# Side-chain swaps in an antibody Fv directed at ribosomal protein bL25

This site on the large ribosomal subunit protein bL25 poses a mixed chemical problem: a binder must cover nonpolar side chains on strands while accommodating charged residues and exposed backbone in the adjoining loops. All structures and binding outcomes described here are computed, and none is measured.

Target sequence: MKFNAVVRTDLGKGASRRLRLTEKFPAIIYGGEAAPVAIELLHSDVINQMDKPEFYEGIILVIDGQEVAVKPQDIQRHVFKPKVEHMDFKRV

Starting Fv: VH: EVQLVESGGGLVQPGRSLRLSCTASGFTFDDYAMDWVRQAPGKGLEWVAEILTVGDFTHTEYAESVKGRFTISRDDSKSIVYLQMNSLRTEDTALYYCTRIEVIVLDGGVYHGMDVWGKGTTVTVSS VL: DIQMTQSPSSVSASVGDRVTITCRASQSVGKNFNWYQQKPGKAPKLLIYKASSLQSGVPSRFSGSGSGTDFTLTISSLQPEDFASYFCQQSKSPRPTFGGGTKVEME

This is the structural model for those sequences.
Amino acid sequence: MKFNAVVRTDLGKGASRRLRLTEKFPAIIYGGEAAPVAIELLHSDVINQMDKPEFYEGIILVIDGQEVAVKPQDIQRHVFKPKVEHMDFKRV
Amino acid sequence: EVQLVESGGGLVQPGRSLRLSCTASGFTFDDYAMDWVRQAPGKGLEWVAEILTVGDFTHTEYAESVKGRFTISRDDSKSIVYLQMNSLRTEDTALYYCTRIEVIVLDGGVYHGMDVWGKGTTVTVSS
Amino acid sequence: DIQMTQSPSSVSASVGDRVTITCRASQSVGKNFNWYQQKPGKAPKLLIYKASSLQSGVPSRFSGSGSGTDFTLTISSLQPEDFASYFCQQSKSPRPTFGGGTKVEME
């Protein structure tokens, strides 16, 4: 299962809030032998896959045409709405 | 004008603690990862720590030589990066620079550079 | 950690000389590699990123090359303001590391 991801350069709380207004959410890729990278994902691409076991077994993030194998580590959800606020990914 | 100003350095005995501060101005502070880099007198550059904050999520990295003794943190409301330095050793003697990390997305890759540096604050650990 | 071996440690040169500085990484860093310039008594300045891309405001006499493990900084015609120390840095790993530095000084 693959998702398109875009690297973020504006990481602050204001930028993250505006991002969520456009149906996207912030995430971070860390671990492995590479520097951490902040990204954004389209909420509609991800939310309907999060109830599938294979989502938690490993996914592919596509960044600017390059594939990065990752595993979801932590998911921050909205307190009252069925929305993702932030997600951590660890490189496999 | 983009500016980083470090403070909190001084002369301390081994085993003691210091807290360095770095005040940022002229840019949207919470959009950037921030690092500390040190330079011992007459020596080269040594990376110390990095803090990356995305909204409320924080990721930190430390050089092996300081891990467990130093803690990097930030207060985005004040535009300040901190370096808490505990159990100081004589080999921690250096000029400590605060740096801003620029992320460059180019040719299908992600690249990082320390594009803004402060003037540094001096830490001397001596008996 | 990825170790960066920089050579030479110093260079004596005259204005107008071509200066070449090399840096070797202990494992591949691709193009996640930077050069910094540090003038005496000053903070370092980003000179080149992505191995060969000049930072804004850097004169075209500076050039960088390399990928993987072997990298070169070249100053095609040394100017008086170029007498400084130069540091390579890998930015591939979560723990970036610097080379030992090269001091370019007046002959």
């Amino acid at each position: 299962m693959k998702f398109n991801a875009v690297v973020r350069t504006d990481l602050g709380k204001g930028a993250s809030r505006r991002l969520r207004l456009t149906e996207k959410f912030p995430a971070i890729i860390y671990g492995g032998e590479a520097a951490p990278v902040a990204i954004e994902l389209l909420h509609s691409d991800v939310i309907n896959q999060m109830d599938k076991p294979e989502f938690y077994e490993g996914i592919i993030l596509v960044i600017d045409g390059q594939e990065v194998a990752v595993k979801p580590q932590d998911i921050q959800r909205h307190v009252f709405k069925p929305k993702v606020e932030h997600m951590d990914f660890k490189r496999v | 004008e983009v500016q980083l100003v470090e403070s909190g350095g001084g002369l301390v005995q081994p085993g003691r603690s210091l807290r360095l501060s770095c005040t940022a101005s002229g840019f949207t502070f919470d959009d950037y990862a921030m690092d500390w880099v040190r330079q011992a007198p007459g020596k080269g550059l040594e990376w110390v720590a990095e803090i990356l904050t995305v909204g409320d999520f924080t990721h930190t990295e430390y050089a092996e030589s300081v891990k467990g003794r130093f803690t990097i943190s930030r207060d985005d409301s004040k535009s300040i990066v901190y370096l808490q330095m505990n159990s100081l050793r004589t080999e921690d003697t250096a000029l400590y620079y605060c740096t801003r990390i620029e992320v460059i997305v180019l040719d299908g890759g992600v690249y990082h550079g320390m594009d803004v540096w402060g003037k540094g604050t001096t830490v001397t650990v001596s008996s | 950690d990825i170790q960066m071996t920089q050579s030479p440690s110093s260079v004596s040169a005259s204005v107008g000389d071509r200066v070449t500085i090399t840096c070797r990484a202990s494992q591949s860093v691709g193009k996640n590699f930077n050069w910094y310039q540090q003038k005496p008594g000053k903070a370092p300045k980003l000179l080149i990123y992505k191995a060969s891309s000049l930072q804004s405001g850097v004169p075209s006499r500076f050039s960088g090359s390399g990928s993987g493990t072997d990298f070169t900084l070249t100053i095609s015609s040394l100017q008086p303001e170029d007498f400084a120390s130069y540091f390579c840095q890998q930015s591939k790993s979560p723990r970036p590391t610097f080379g030992g530095g090269t001091k370019v000084e007046m002959e």

Numbering is sequential along each chain. Binder residues are marked VH or VL, and unmarked residues belong to the target. Each step modifies the incumbent, the best design so far.

Step 1. With tryptophan in place of VH Val105, the Fv is predicted to be a far worse binder than the incumbent. This CDR-H3 valine rests against Val7. The variant cannot be placed reliably on the target, so crowding by the indole is only a possible cause.

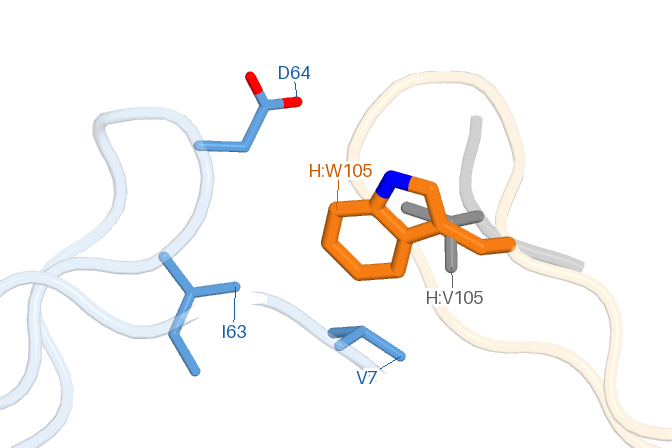
Tryptophan (orange) in place of VH Val105 (gray), with target residues Val7, Ile63 and Asp64 (blue). These views use one predicted model apiece and draw its polar contacts as dashes; only those that persist from model to model count as bonds in the text.

Step 2. Isoleucine in place of VH Val103, asparagine in place of VH Gly108 and methionine in place of VL Pro94 bring a large loss of predicted affinity. The original residues respectively meet Thr9, graze Asp64 and Gln66, and lie against Glu33 and Ala34. No dependable structure emerges to explain the loss.

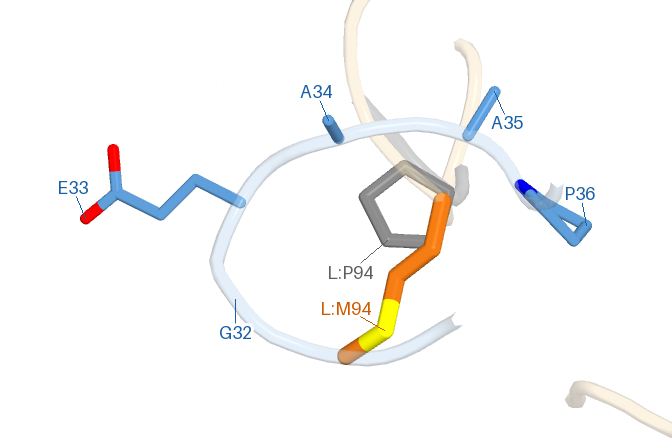
Methionine in place of VL Pro94, with target Gly32 through Pro36.

Step 3. With lysine in place of VL Pro94, affinity is estimated to be higher, and the variant becomes the incumbent. Proline only leans on Glu33 and Ala34. Lysine still touches Glu33, pairs backbones with it and hydrogen-bonds to the Gly32 backbone. It plausibly helps by supplying donors, including the backbone NH that proline lacks. Elsewhere, VH Asp31 takes over from VH Gly55 as backbone partner of Leu11, and VH Asp56 loses its salt bridge to Lys13.

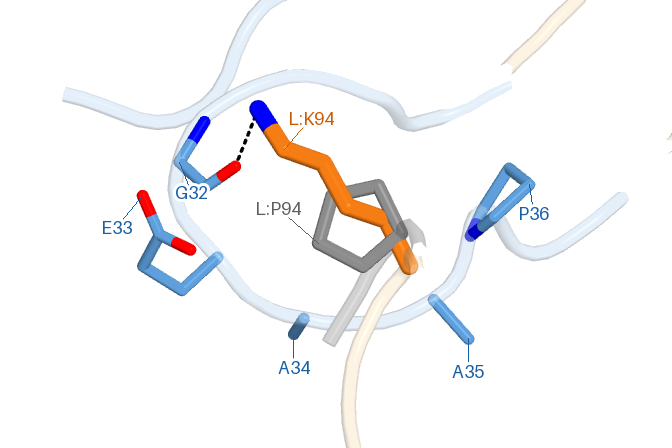
Lysine in place of VL Pro94, with target Gly32 through Pro36.

Step 4. With arginine in place of VH His112, modelled binding strength grows, and the swap is carried forward. Histidine scarcely reaches Ala35 and Pro36, whereas arginine lies against Ala35 and hydrogen-bonds to the Pro36 backbone. A long donor side chain again appears to suit this loop's carbonyls.

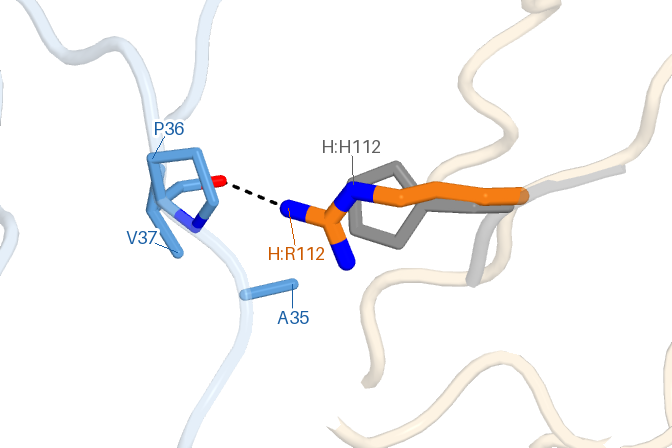
Arginine in place of VH His112, with target Ala35, Pro36 and Val37.

Step 5. With leucine in place of VL Lys92, the predicted hold on the target is about as firm as before, and the incumbent stays. Both residues bond to Ala35 backbone to backbone, which probably makes the side chain incidental.

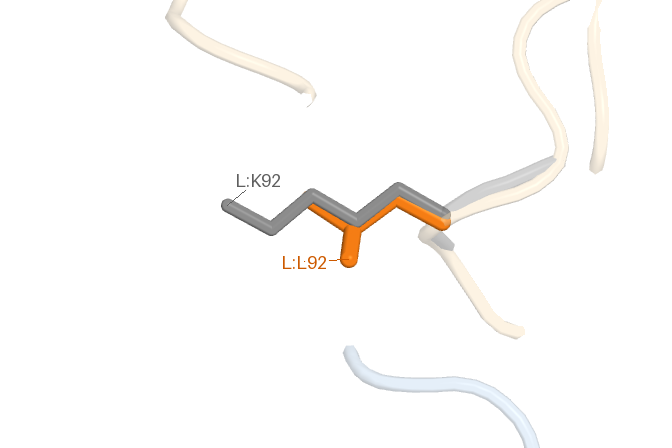
Leucine in place of VL Lys92, with no target residue near enough to draw.

Step 6. With phenylalanine in place of VH Thr53, serine in place of VH Val105 and isoleucine in place of VL Lys94, predicted binding deteriorates sharply. The swaps put at risk a marginal Leu11 contact, the Val7 packing and the Gly32 hydrogen bond, but the modelled complex is too uncertain to show what gives way.

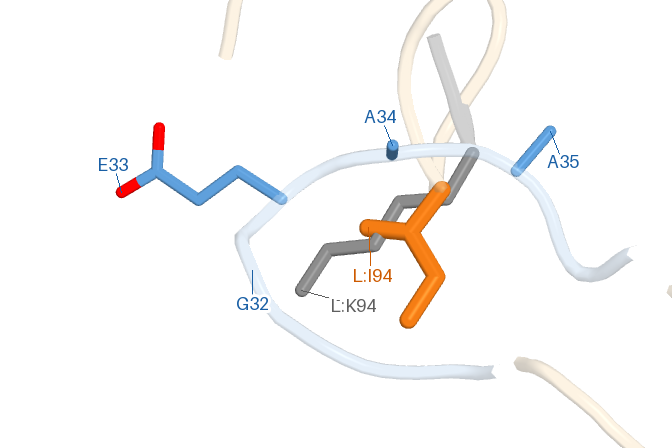
Isoleucine in place of VL Lys94, with target Gly32 through Ala35.

Step 7. Asparagine in place of both VH Asp30 and VH Asp31, with serine in place of VH Asp56, is expected to make a far worse binder. VH Asn30 lets go of Gly12 and Lys13, and VH Asn31 trades Asp10, Leu11 and Gly12 for a hydrogen bond to Arg8. VH Ser56 gains one to Gln76. The new bonds apparently cannot replace the grip on the loop backbone, even with the like-charge pairing at Asp10 removed.

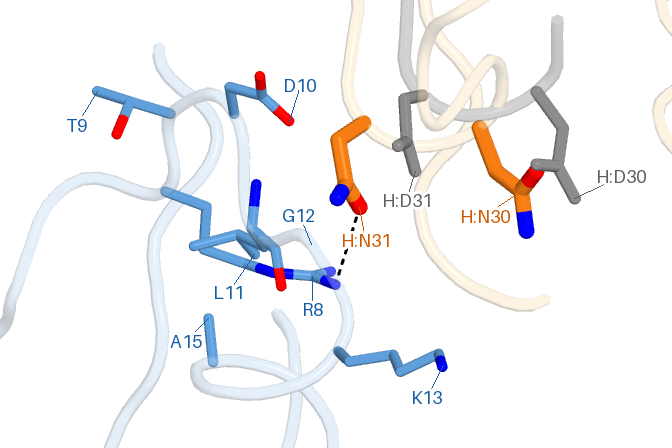
Asparagine in place of VH Asp30 and VH Asp31, with target Arg8 through Lys13.

Step 8. Glutamate in place of VH Asp30 gives a loss of predicted affinity. Contact with Gly12 survives, but the hydrogen bonds to Gly12 and Lys13 disappear, as does the backbone pairing of VH Asp31 with Leu11. VH Asp56 regains its salt bridge without making up the difference. Since charge is unchanged, aspartate's shorter reach probably matters.

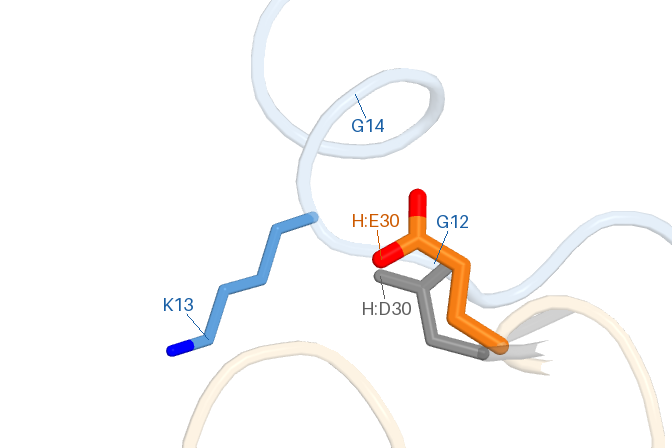
Glutamate in place of VH Asp30, with target Gly12, Lys13 and Gly14.

Step 9. With alanine in place of VH Gly55, affinity is estimated to be far lower. Glycine has no stable contact. Alanine meets His86, while VH Val54 loses that residue and VH Asp31 loses its backbone pairing with Leu11. In this setting, the added methyl may displace its neighbor or reshape CDR-H2.

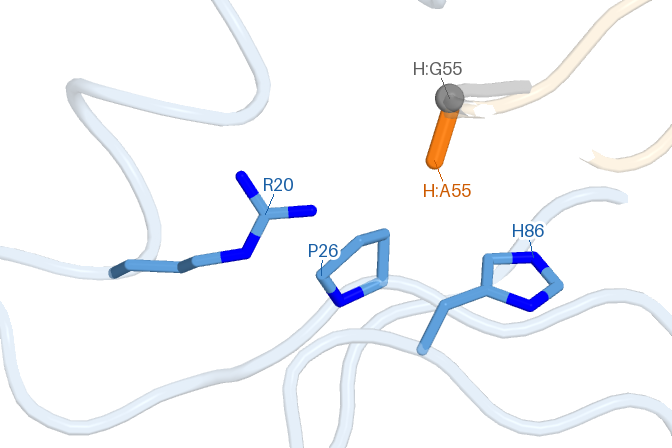
Alanine in place of VH Gly55, with target Arg20, Pro26 and His86.

Step 10. With phenylalanine in place of VH Asp31, tyrosine in place of VH Thr53 and histidine in place of VH Asp56, computed binding strength shrinks greatly. Phenylalanine contacts Arg8, Leu11 and Ser16, histidine rests on Gln76, and tyrosine finds no lasting partner. The hydrogen bonds of VH Asp31 vanish, along with that from VH Asp30 to Lys13, suggesting that aromatic packing substitutes poorly for them.

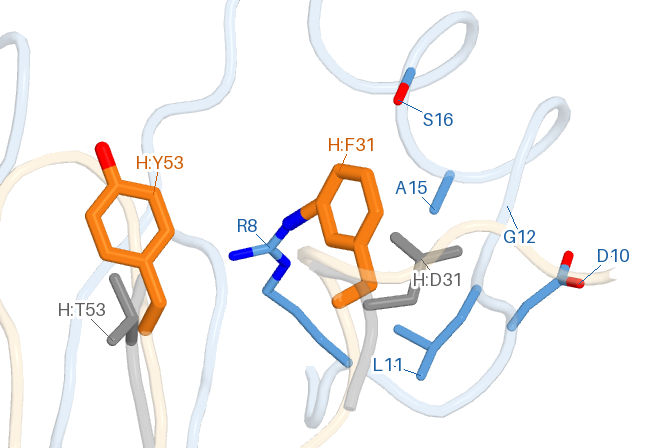
Phenylalanine in place of VH Asp31 and tyrosine in place of VH Thr53, with target Arg8, Leu11 and Ser16.

Step 11. With methionine in place of VL Lys92, the modelled hold is neither appreciably firmer nor looser, and lysine stays. As with leucine, the backbone bond to Ala35 persists.

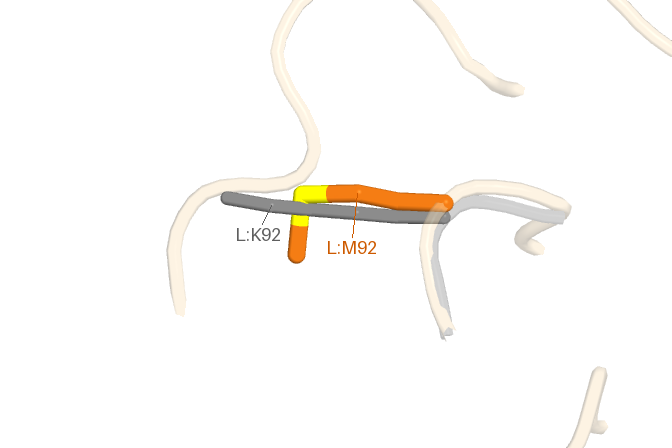
Methionine in place of VL Lys92, with no target residue near enough to draw.

Step 12. With tyrosine in place of VH Asp30, predicted binding deteriorates severely. Like glutamate, tyrosine touches Gly12 but forfeits the hydrogen bonds to Gly12 and Lys13, and VH Asp31 again loses its backbone pairing. Both results point to a need for a short polar side chain.

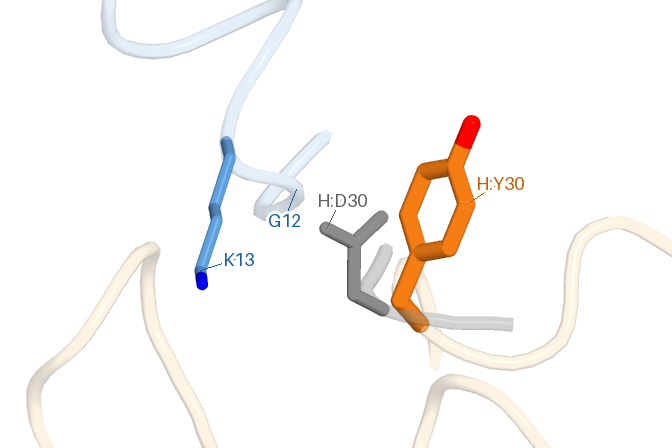
Tyrosine in place of VH Asp30, with target Gly12 and Lys13.

Step 13. Glutamine in place of VH Thr53 is predicted to give about as good a binder as the incumbent, which is retained. Either residue merely brushes Leu11. VH Val54 loses His86 here too, so that loss alone seems unlikely to explain the earlier declines.

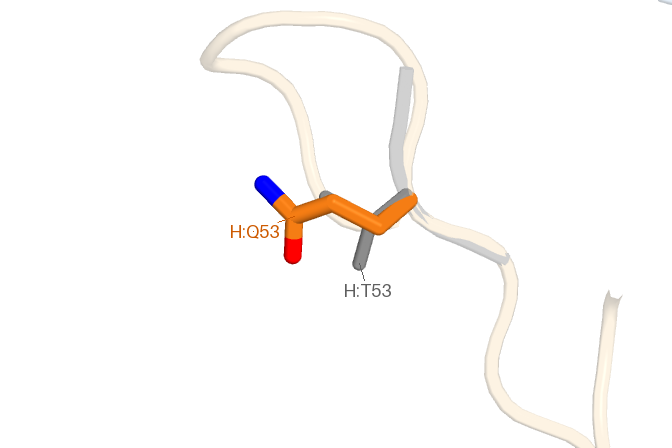
Glutamine in place of VH Thr53, with no target residue near enough to draw.

Step 14. Histidine in place of VH Gly108 gives near parity in predicted affinity and is not adopted. A glancing contact with Asp64 becomes a fuller one, apparently worth little.

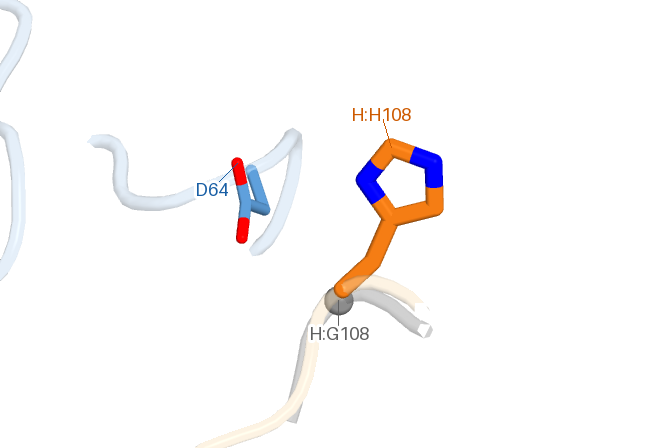
Histidine in place of VH Gly108, with target Asp64.

Step 15. With tryptophan in place of VH Val105, now on the updated incumbent, affinity is estimated to be far lower. The indole keeps Val7 and adds Ile63 and Asp64, but VH Asp31 loses its backbone pairing with Leu11. Bulk here may shift the Fv enough to disturb CDR-H1.

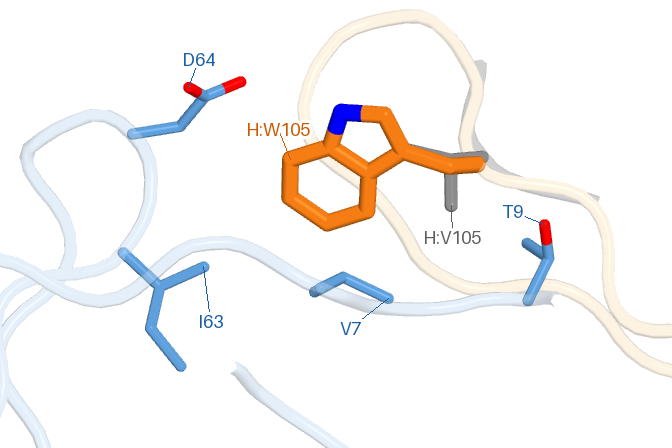
Tryptophan in place of VH Val105, with target Val7, Thr9, Ile63 and Asp64.

Step 16. With isoleucine in place of both VH Val54 and VH Val105, and aspartate in place of VL Lys94, modelled binding strength shrinks. VH Ile54 adds Ile28 and Ala38, and VH Ile105 adds Thr9. However, VL Asp94 drops the Gly32 bond, as expected of a carboxylate that cannot donate to a carbonyl, and VH Asp31 loses its backbone pairing. These losses may outweigh the extra packing, although no swap is isolated.

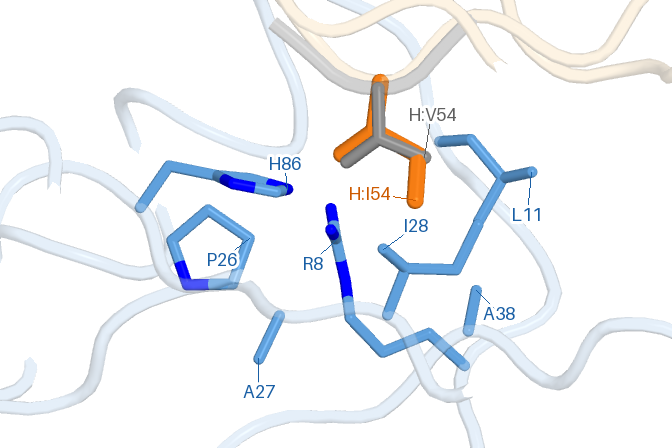
Isoleucine in place of VH Val54, with target Leu11, Ile28, Ala38 and His86.

Step 17. With valine in place of VH Thr58, lysine in place of VH Arg112 and proline in place of VL Lys94, the predicted hold is far looser. Neither residue at VH 58 engages the target steadily. VH Lys112 keeps the Pro36 bond but leaves Ala35, proline gives up the bonds to Gly32 and Glu33, and VH Asp31 loses its backbone pairing. Reversing step 3 probably accounts for part of the decline.

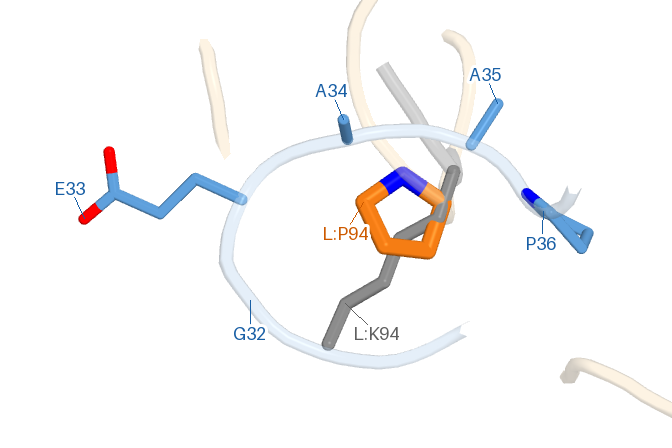
Proline in place of VL Lys94, with target Gly32 through Pro36.

Step 18. With aspartate in place of VH Val54, alanine in place of VH Gly55 and lysine in place of VH Glu102, predicted binding improves, and all three swaps are kept. Valine lies against Leu11 and His86, whereas aspartate forms a salt bridge with Arg8 and both touches and hydrogen-bonds to His86. Alanine also meets His86, while VH 102 has no stable contact before or after. VH Asp31 loses its side-chain bond to Leu11 but, unlike in step 9, retains the backbone pairing. Aspartate may let the loop accommodate alanine, though its contribution cannot be separated from that of lysine.

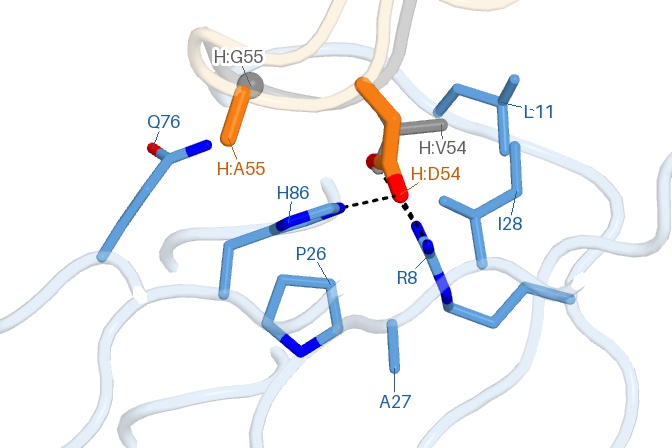
Aspartate in place of VH Val54 and alanine in place of VH Gly55, with target Arg8, Leu11 and His86.

The best design overall is that of step 18, carrying VH Asp54, VH Ala55, VH Lys102, VH Arg112 and VL Lys94. It is predicted to bind far better than the starting Fv, and its interface is modelled with confidence.

Final Fv: VH: EVQLVESGGGLVQPGRSLRLSCTASGFTFDDYAMDWVRQAPGKGLEWVAEILTDADFTHTEYAESVKGRFTISRDDSKSIVYLQMNSLRTEDTALYYCTRIKVIVLDGGVYRGMDVWGKGTTVTVSS VL: DIQMTQSPSSVSASVGDRVTITCRASQSVGKNFNWYQQKPGKAPKLLIYKASSLQSGVPSRFSGSGSGTDFTLTISSLQPEDFASYFCQQSKSKRPTFGGGTKVEME

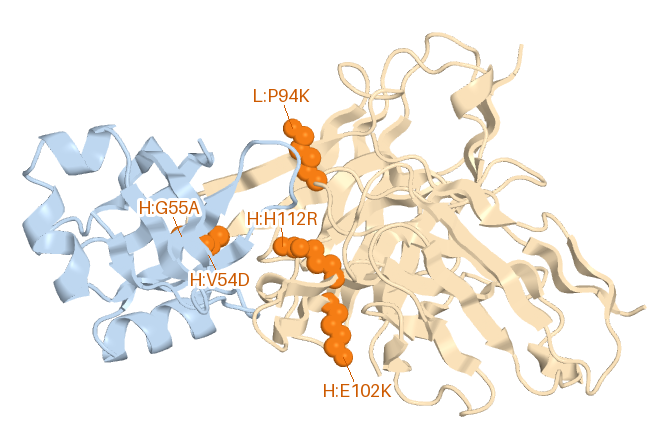
The final complex, with the target pale blue, the Fv pale orange and side chains that differ from the start as orange spheres.

The predictions favor hydrogen bonding to the backbone of two target loops. Along Leu11 to Lys13, they favor short aspartates at VH 30 and VH 31, and every variant seen to lose the backbone pairing of VH Asp31 with Leu11 fares worse. Along Gly32 to Pro36, they favor long cationic donors, lysine at VL 94 and arginine at VH 112. VL 92 contributes through its backbone and tolerates both alternatives tried.

Packing comes from VH Leu52, VH Phe57 and VH His59 around Ile28 and Tyr30, and from VH Val103, VH Val105 and VH Val110 around Val7 and Thr9, although of these only VH 105 is varied alone. Near Arg8 and His86, aspartate at VH 54 is favored in company with VH Ala55 and VH Lys102. The predictions discourage larger residues at VH 30, tryptophan at VH 105, proline at VL 94, alanine at VH 55 on its own, and extra packing gained at the expense of the loop hydrogen bonds.